A lone tyrosine stands among the glutamates, glutamines and leucines of a mostly helical site on our target, an Imm3 family immunity protein from Paenibacillus.

Target sequence: MEIWSYEEASEIVRENFDQSLALGLNVTQSVERALYEFETVIEANELEKLMIYIILVKLSVEHNEVRPDVSDEFFKLTEADILLHTLNQFEDAELNIVKKEIEEIRRRLFRVT

Starting minibinder: SEEDEEEVKRLEPIVDAIVEVGRETGNPSLAVDIFMATFGENRNVRTLYPIFIKRLAAVMAAQ

In silico complex, binder last:
């Protein structure tokens, strides 16, 4: 398989993030580490880039600490015209889950700023 | 490249010194801040960062 499912991406990114917190890093540092370690995937594949940013922002919101650079990129990636192209690549079973998560994250970021 | 590999080898003692700060202080977050202040603009940061994190994690686990 050449592309992660959303479930696989969620497991991989969450495990990396949780390991960083267990090491003693803060949320900002844990997100930064993930971006460095997944950089090759992010640069190579727009679908996996979207998934990684969704998951990192979701984790950041769960911990009430969101880096502005990461949230800005998330908003860019989830703009309607860009998102439509990328969403067509998800399997139908995951599409609704991903849409709901994007909507929830946008709602949370809009209220928290 | 050979230049990048030689630079990484030359810089590893500095990476290890920063790892030691994390071990000595018990503060891995401080070590990460020092690493990024030292190497954040270095062209080899993508190679150095995983080395640094792996070594930092090892020393913190031994605490």
């Amino acid at each position: 398989m050449e592309i992660w499912s959303y479930e696989e991406a969620s497991e991989i990114v969450r495990e990396n993030f949780d390991q960083s917190l267990a090491l003693g890093l803060n949320v900002t540092q844990s997100v930064e580490r993930a971006l460095y370690e997944f950089e090759t995937v992010i640069e190579a594949n727009e679908l996996e880039k979207l998934m990684i940013y969704i998951i990192l922002v979701k984790l950041s919101v769960e911990h009430n600490e969101v880096r502005p650079d990461v949230s800005d990129e998330f908003f860019k990636l989830t703009e309607a015209d860009i998102l439509l192209h990328t969403l067509n690549q998800f399997e139908d079973a995951e599409l609704n889950i991903v849409k709901k998560e994007i909507e929830e994250i946008r709602r949370r970021l809009f209220r928290v700023t | 490249s050979e230049e990048d590999e030689e630079e990484v080898k030359r810089l590893e003692p500095i990476v290890d010194a920063i790892v030691e700060v994390g071990r000595e202080t018990g503060n891995p977050s401080l070590a990460v801040d020092i690493f990024m202040a030292t190497f954040g603009e270095n062209r080899n940061v993508r190679t150095l960062y995983p080395i640094f994190i792996k070594r930092l994690a090892a020393v913190m686990a031994a605490q």

That tyrosine is target Y36, and the binder approaches it and its neighbours with helices 2 and 3. Every complex here is a computed model, and every binding outcome is a prediction rather than a measurement. Each round makes a substitution in the best design so far and is judged against that design.

What happens with S29->W, in the binder's helix 2?

Prediction: Binding is expected to weaken sharply. The serine hydrogen bonds to target Q29 through both backbone and side chain, whereas the tryptophan variant has no reliable placement on the target. Such a close approach probably leaves little room for a large ring.

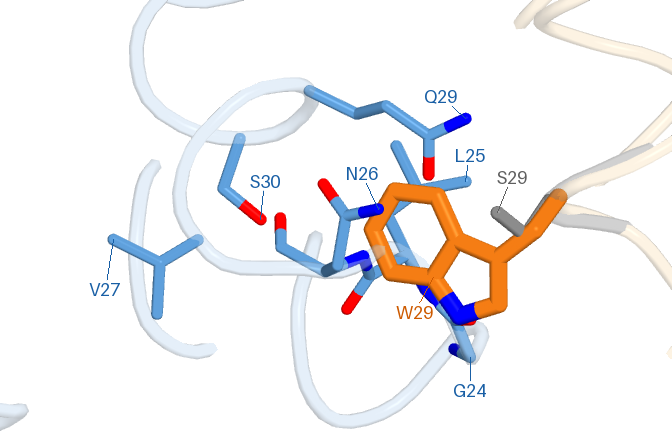
S29->W is overlaid on the earlier pose near target L25, N26 and Q29, with the old side chain gray, the new one orange and target residues blue. Throughout, dashed lines are the polar contacts of just the one model drawn; a bond that most other predictions lack is treated as absent in the text.

How does R46->L, in helix 3, affect things?

Prediction: It leaves modelled binding about the same. The arginine's salt bridge to target E39 goes, but leucine still rests against E39 and also meets target Y36. New packing may offset the lost charge pair. R46 stays.

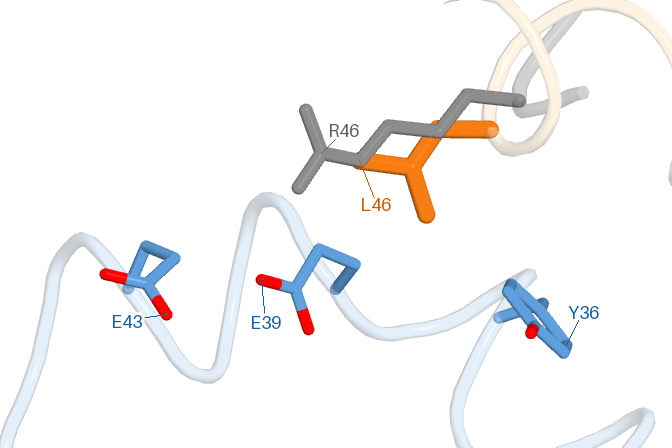
R46->L is shown with target Y36, E39 and E43.

Further along helix 3, what does I53->E do?

Prediction: It is predicted to weaken binding greatly. Isoleucine lies against target R33, and although glutamate could in principle pair with an arginine, no dependable complex emerges. The position seems to need nonpolar surface more than an opposite charge.

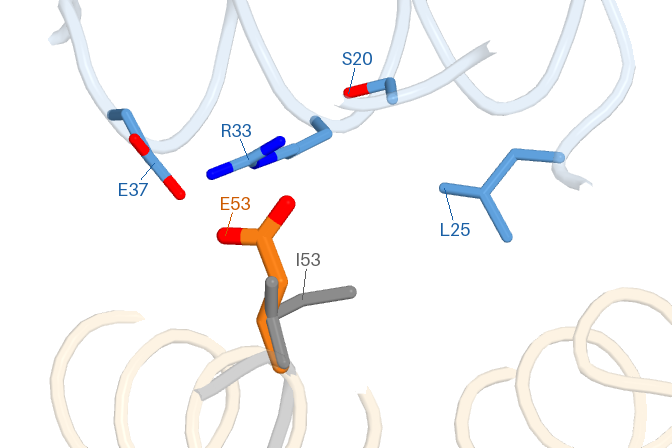
I53->E is overlaid on the earlier pose beside target S20, L25, R33 and E37.

What would you expect from V32->H, in helix 2?

Prediction: This substitution is predicted to strengthen binding greatly, and it is carried forward. Histidine keeps the valine's contacts with target L25 and Q29 and extends to target E32. A ring that offers both a packing face and polar nitrogens plausibly suits this mixed patch.

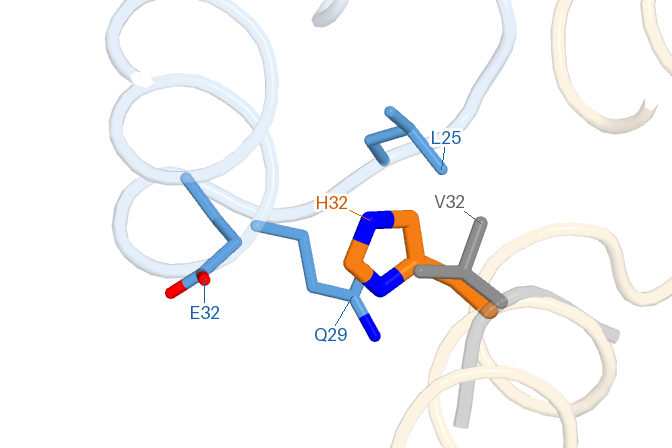
V32->H appears with target L25, Q29 and E32.

What if V45->G removes a side chain from helix 3?

Prediction: Computed binding weakens, so valine is retained. Valine leans on target Y36, while glycine hardly reaches it. Lost packing is a possible cost in this design.

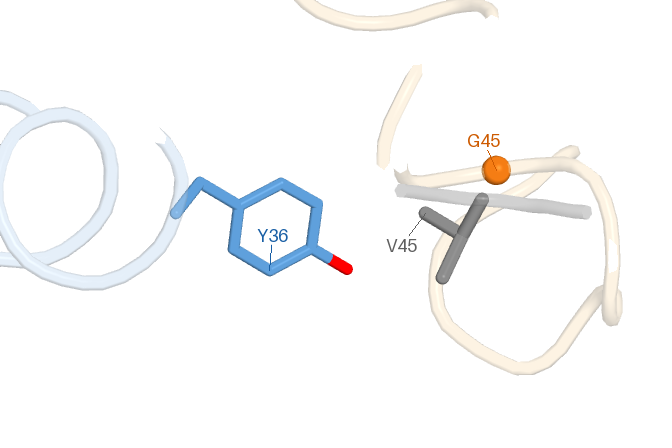
V45->G is shown next to target Y36.

How does the design fare with Y49->E, also in helix 3?

Prediction: Binding is predicted to weaken severely. The binder's tyrosine lies across target R33 and Y36, and with glutamate the model cannot settle on a bound arrangement. A short, charged side chain is probably a poor replacement for that broad ring.

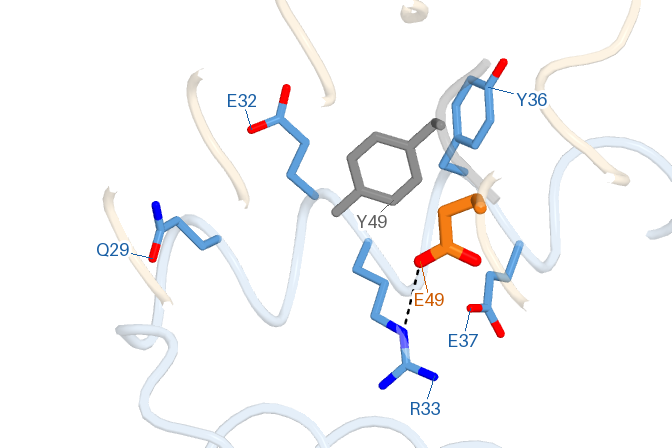
Y49->E appears among target E32, R33, Y36 and E37.

What comes of an aromatic side chain at position 53, I53->F?

Prediction: It is predicted to strengthen binding, and F53 joins H32 in the best design so far. Isoleucine touches only target R33, while phenylalanine also reaches target L23 and L25. Covering these leucines likely helps, though a new salt bridge between binder R46 and target E43 may contribute too.

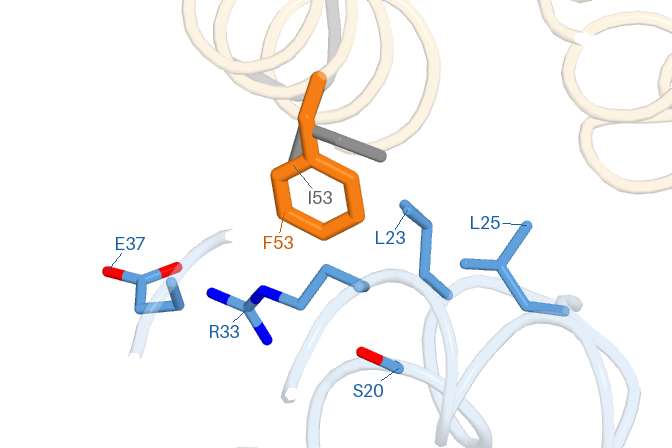
I53->F is shown with target S20, L23, L25 and R33.

One helical turn onward, what about A57->E?

Prediction: Expected binding weakens. Alanine's contact with target L23 gives way to a hydrogen bond from glutamate to target Q19. That bond apparently does not repay the lost packing and the cost of placing a charge near a leucine.

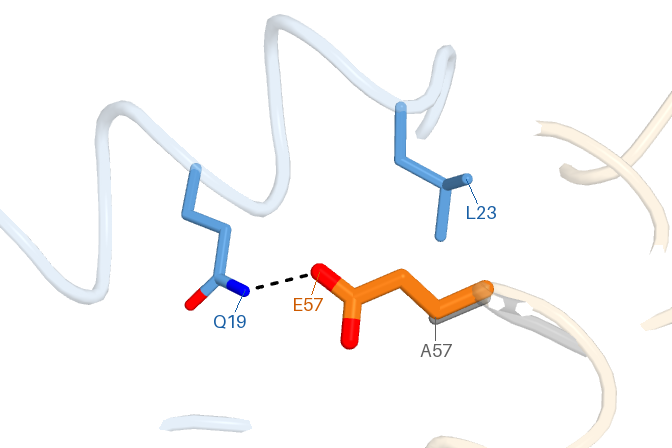
A57->E appears beside target Q19 and L23.

Does it matter if R46->K exchanges one positive side chain for another?

Prediction: Binding is predicted to stay essentially level. Lysine reproduces the arginine's packing against target E39 and its salt bridges to E39 and E43, so the two seem interchangeable here. The design keeps arginine.

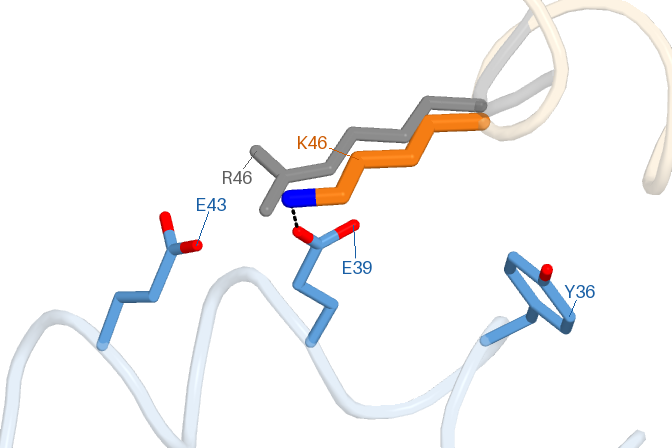
R46->K is drawn with target Y36, E39 and E43.

Where does V45->Y lead?

Prediction: It weakens modelled binding substantially. The valine's contact with target Y36 is replaced by a hydrogen bond to target E32, and binder P50 now meets Y36. The larger ring may disturb how the binder sits around the target's tyrosine.

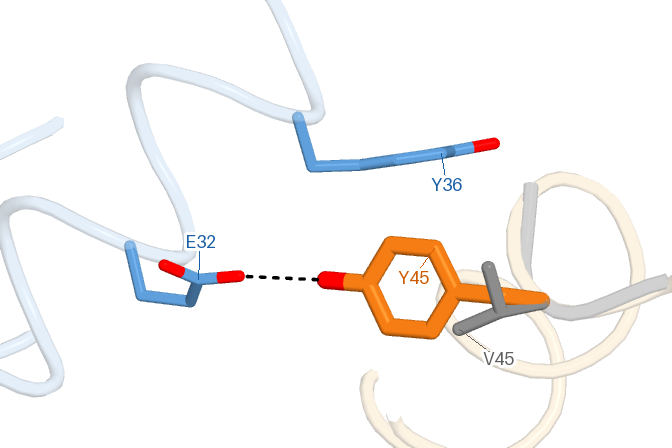
V45->Y is shown near target E32 and Y36.

Back in helix 2, what is the effect of S29->D?

Prediction: This is predicted to weaken binding drastically. The serine's hydrogen bonds with target Q29 give way to a complex too uncertain to interpret. Aspartate is much smaller than tryptophan, so bulk alone is an unlikely explanation for both results. A compact, neutral hydroxyl may be what fits.

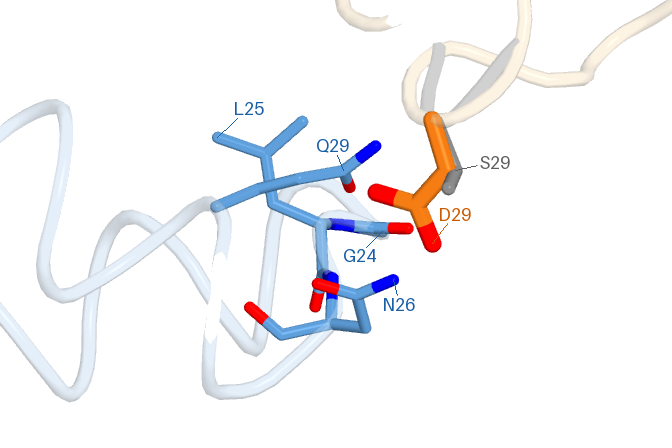
S29->D is overlaid on the earlier pose by target G24, L25, N26 and Q29.

What happens when Y49->W trades one aromatic residue for another?

Prediction: Computed binding weakens greatly. Tyrosine fits against target R33 and Y36, but the tryptophan variant finds no convincing way to dock. Aromatic character seems insufficient, and the tyrosine's shape or hydroxyl may matter.

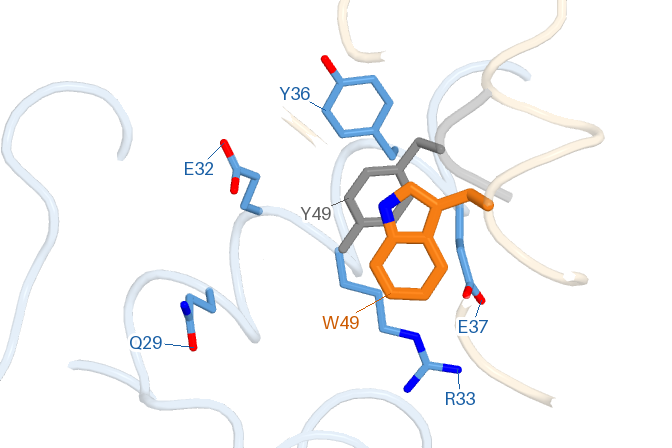
Y49->W is drawn among target E32, R33, Y36 and E37.

How about trimming the valine to a methyl group, V45->A?

Prediction: Binding is expected to weaken markedly. Alanine still touches target Y36, as valine does, and the changes lie elsewhere. Binder H32 and R46 gain hydrogen bonds to target E32 and T40, respectively, while binder D33 comes near the like charge of E32. The salt bridge from R46 to target E43 disappears, as do the contacts of binder F53 with target L25 and binder A57 with target L23. This wider shift may be responsible.

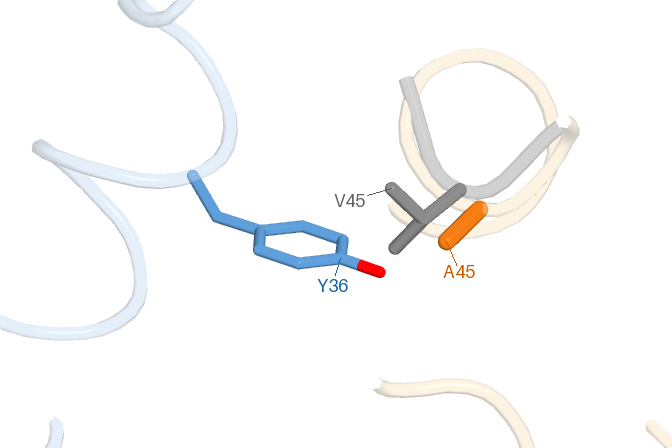
V45->A is shown at target Y36, with the old binder overlaid on the new pose.

What does V45->G do in the current design?

Prediction: This time it is predicted to strengthen binding, and glycine is carried forward. Again it gives up nearly all of the valine's contact with target Y36, but now the backbone of binder F39 hydrogen bonds to Y36, and binder H32 trades packing for a hydrogen bond with target E32. As with alanine, binder D33 nears E32, R46 loses target E43, and F53 loses target L25.

The parent design differs from that of the fifth round only by I53->F, so the value of glycine appears to depend on position 53. Perhaps it lets this binder's backbone approach Y36, although the contacts do not fully explain why alanine fares so differently.

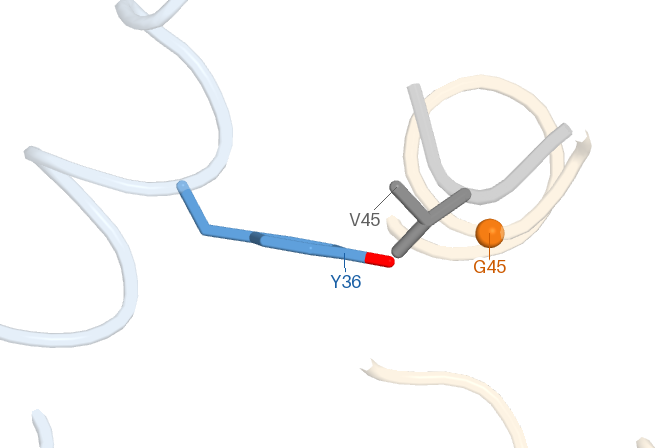
V45->G is drawn beside target Y36, with the old binder overlaid on the new pose.

What follows from a nonpolar, branched side chain at position 49, Y49->L?

Prediction: Modelled binding weakens steeply. In this design the tyrosine spans target R33, Y36 and E37, whereas leucine holds only the latter two. The lost contact suggests that lying against the arginine is an important part of the tyrosine's role.

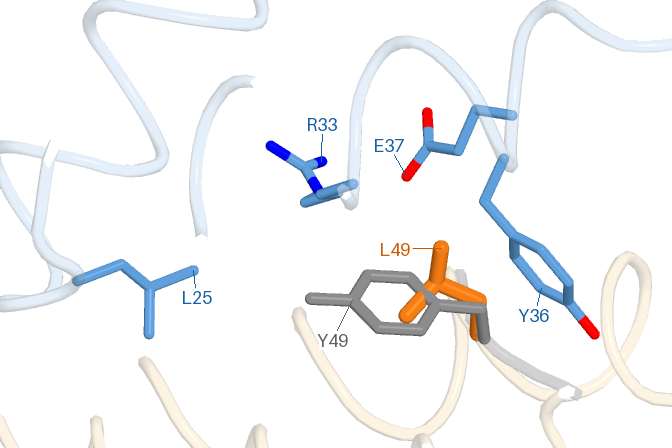
Y49->L appears with target L25, R33, Y36 and E37.

Toward the far end of helix 3, how does L56->M compare?

Prediction: Little change in binding is expected. Both side chains rest on target L23, and the loss of contact between binder P28 and target G24 brings no evident net cost. Either nonpolar residue seems adequate, and leucine remains.

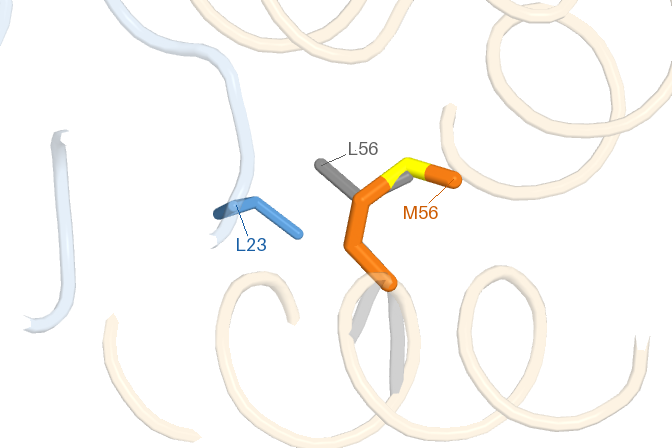
L56->M is shown against target L23.

What if G45->D puts a side chain back at position 45?

Prediction: It is predicted to weaken binding. Unlike glycine, aspartate both packs against target Y36 and hydrogen bonds to it. Binder R46 regains target E43, A57 regains target L23, and D33 is no longer close to target E32. However, binder F39 loses its backbone hydrogen bond to Y36, and H32 goes from hydrogen bonding with E32 back to packing. These losses, or the cost of stripping water from a carboxylate, may outweigh the gains.

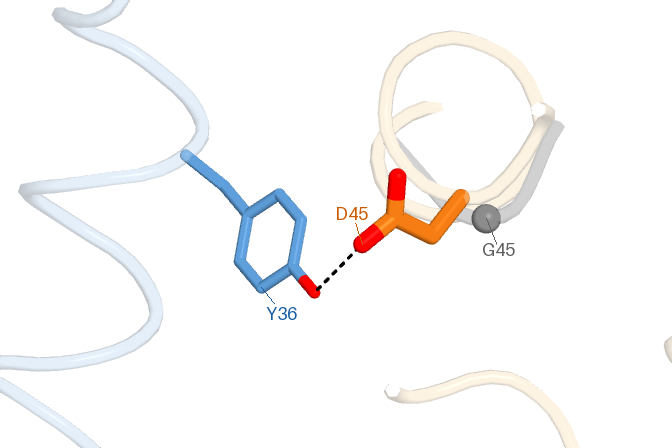
G45->D appears at target Y36, with the old binder overlaid on the new pose.

How does the interface respond to F53->E?

Prediction: Binding weakens dramatically in the model. Phenylalanine by now covers target Q19, S20, L23 and R33, and the glutamate variant cannot be placed with any certainty. This echoes I53->E and supports the inference that the position needs a hydrophobic side chain.

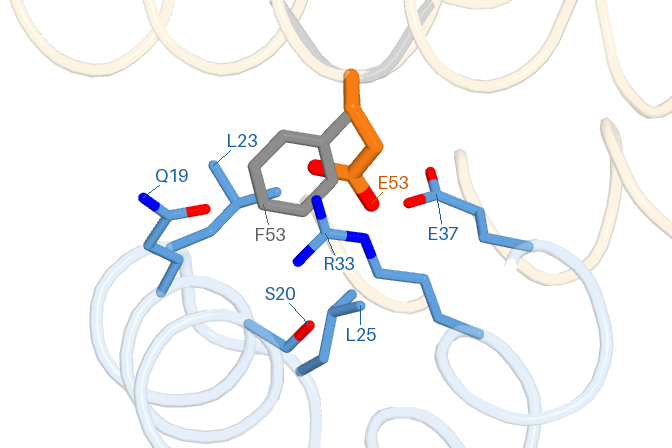
F53->E is overlaid on the earlier pose among target Q19, S20, L23 and R33.

The best design overall is V32->H + V45->G + I53->F. Together these substitutions are predicted to strengthen binding greatly over the start, and the interface is modelled with confidence.

Final sequence: SEEDEEEVKRLEPIVDAIVEVGRETGNPSLAHDIFMATFGENRNGRTLYPIFFKRLAAVMAAQ

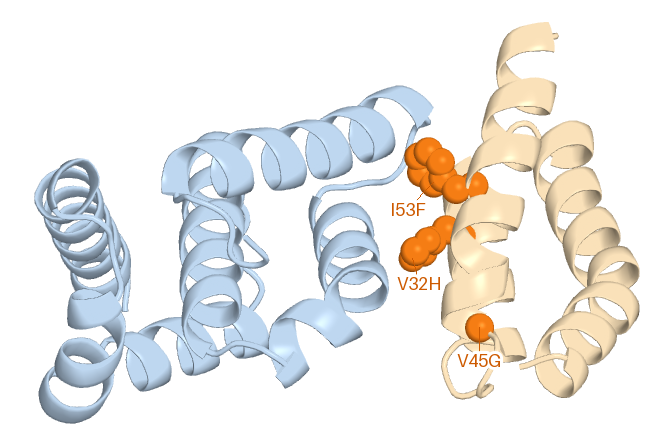
The whole final complex is shown with the target pale blue, the binder pale orange and the side chains that differ from the start as orange spheres.

So what does this target want from a binder? Along helix 2, the predictions favor a small, neutral serine at 29 to hydrogen bond with target Q29, and a histidine at 32 to span target L25, Q29 and E32. Along helix 3, they favor tyrosine at 49 across target R33, Y36 and E37, and phenylalanine at 53 between target L23 and R33, with nonpolar binder residues 56 and 60 also covering L23.

Target Y36 ends up hydrogen bonded to the backbone of binder F39, G40 and R46, and glycine is favored at nearby position 45, but only in the design that has F53. Position 46 is more forgiving, with lysine and leucine each faring about as well as arginine, and position 56 accepts methionine.

The predictions argue against acidic side chains at binder positions 29, 45, 49, 53 and 57, even where they add a hydrogen bond or could face an arginine. They also disfavor tryptophan at 29, tryptophan or leucine at 49, and tyrosine or alanine at 45. Above all, they favor a good fit over extra contacts, and they suggest retesting a rejected substitution once another part of the interface has changed.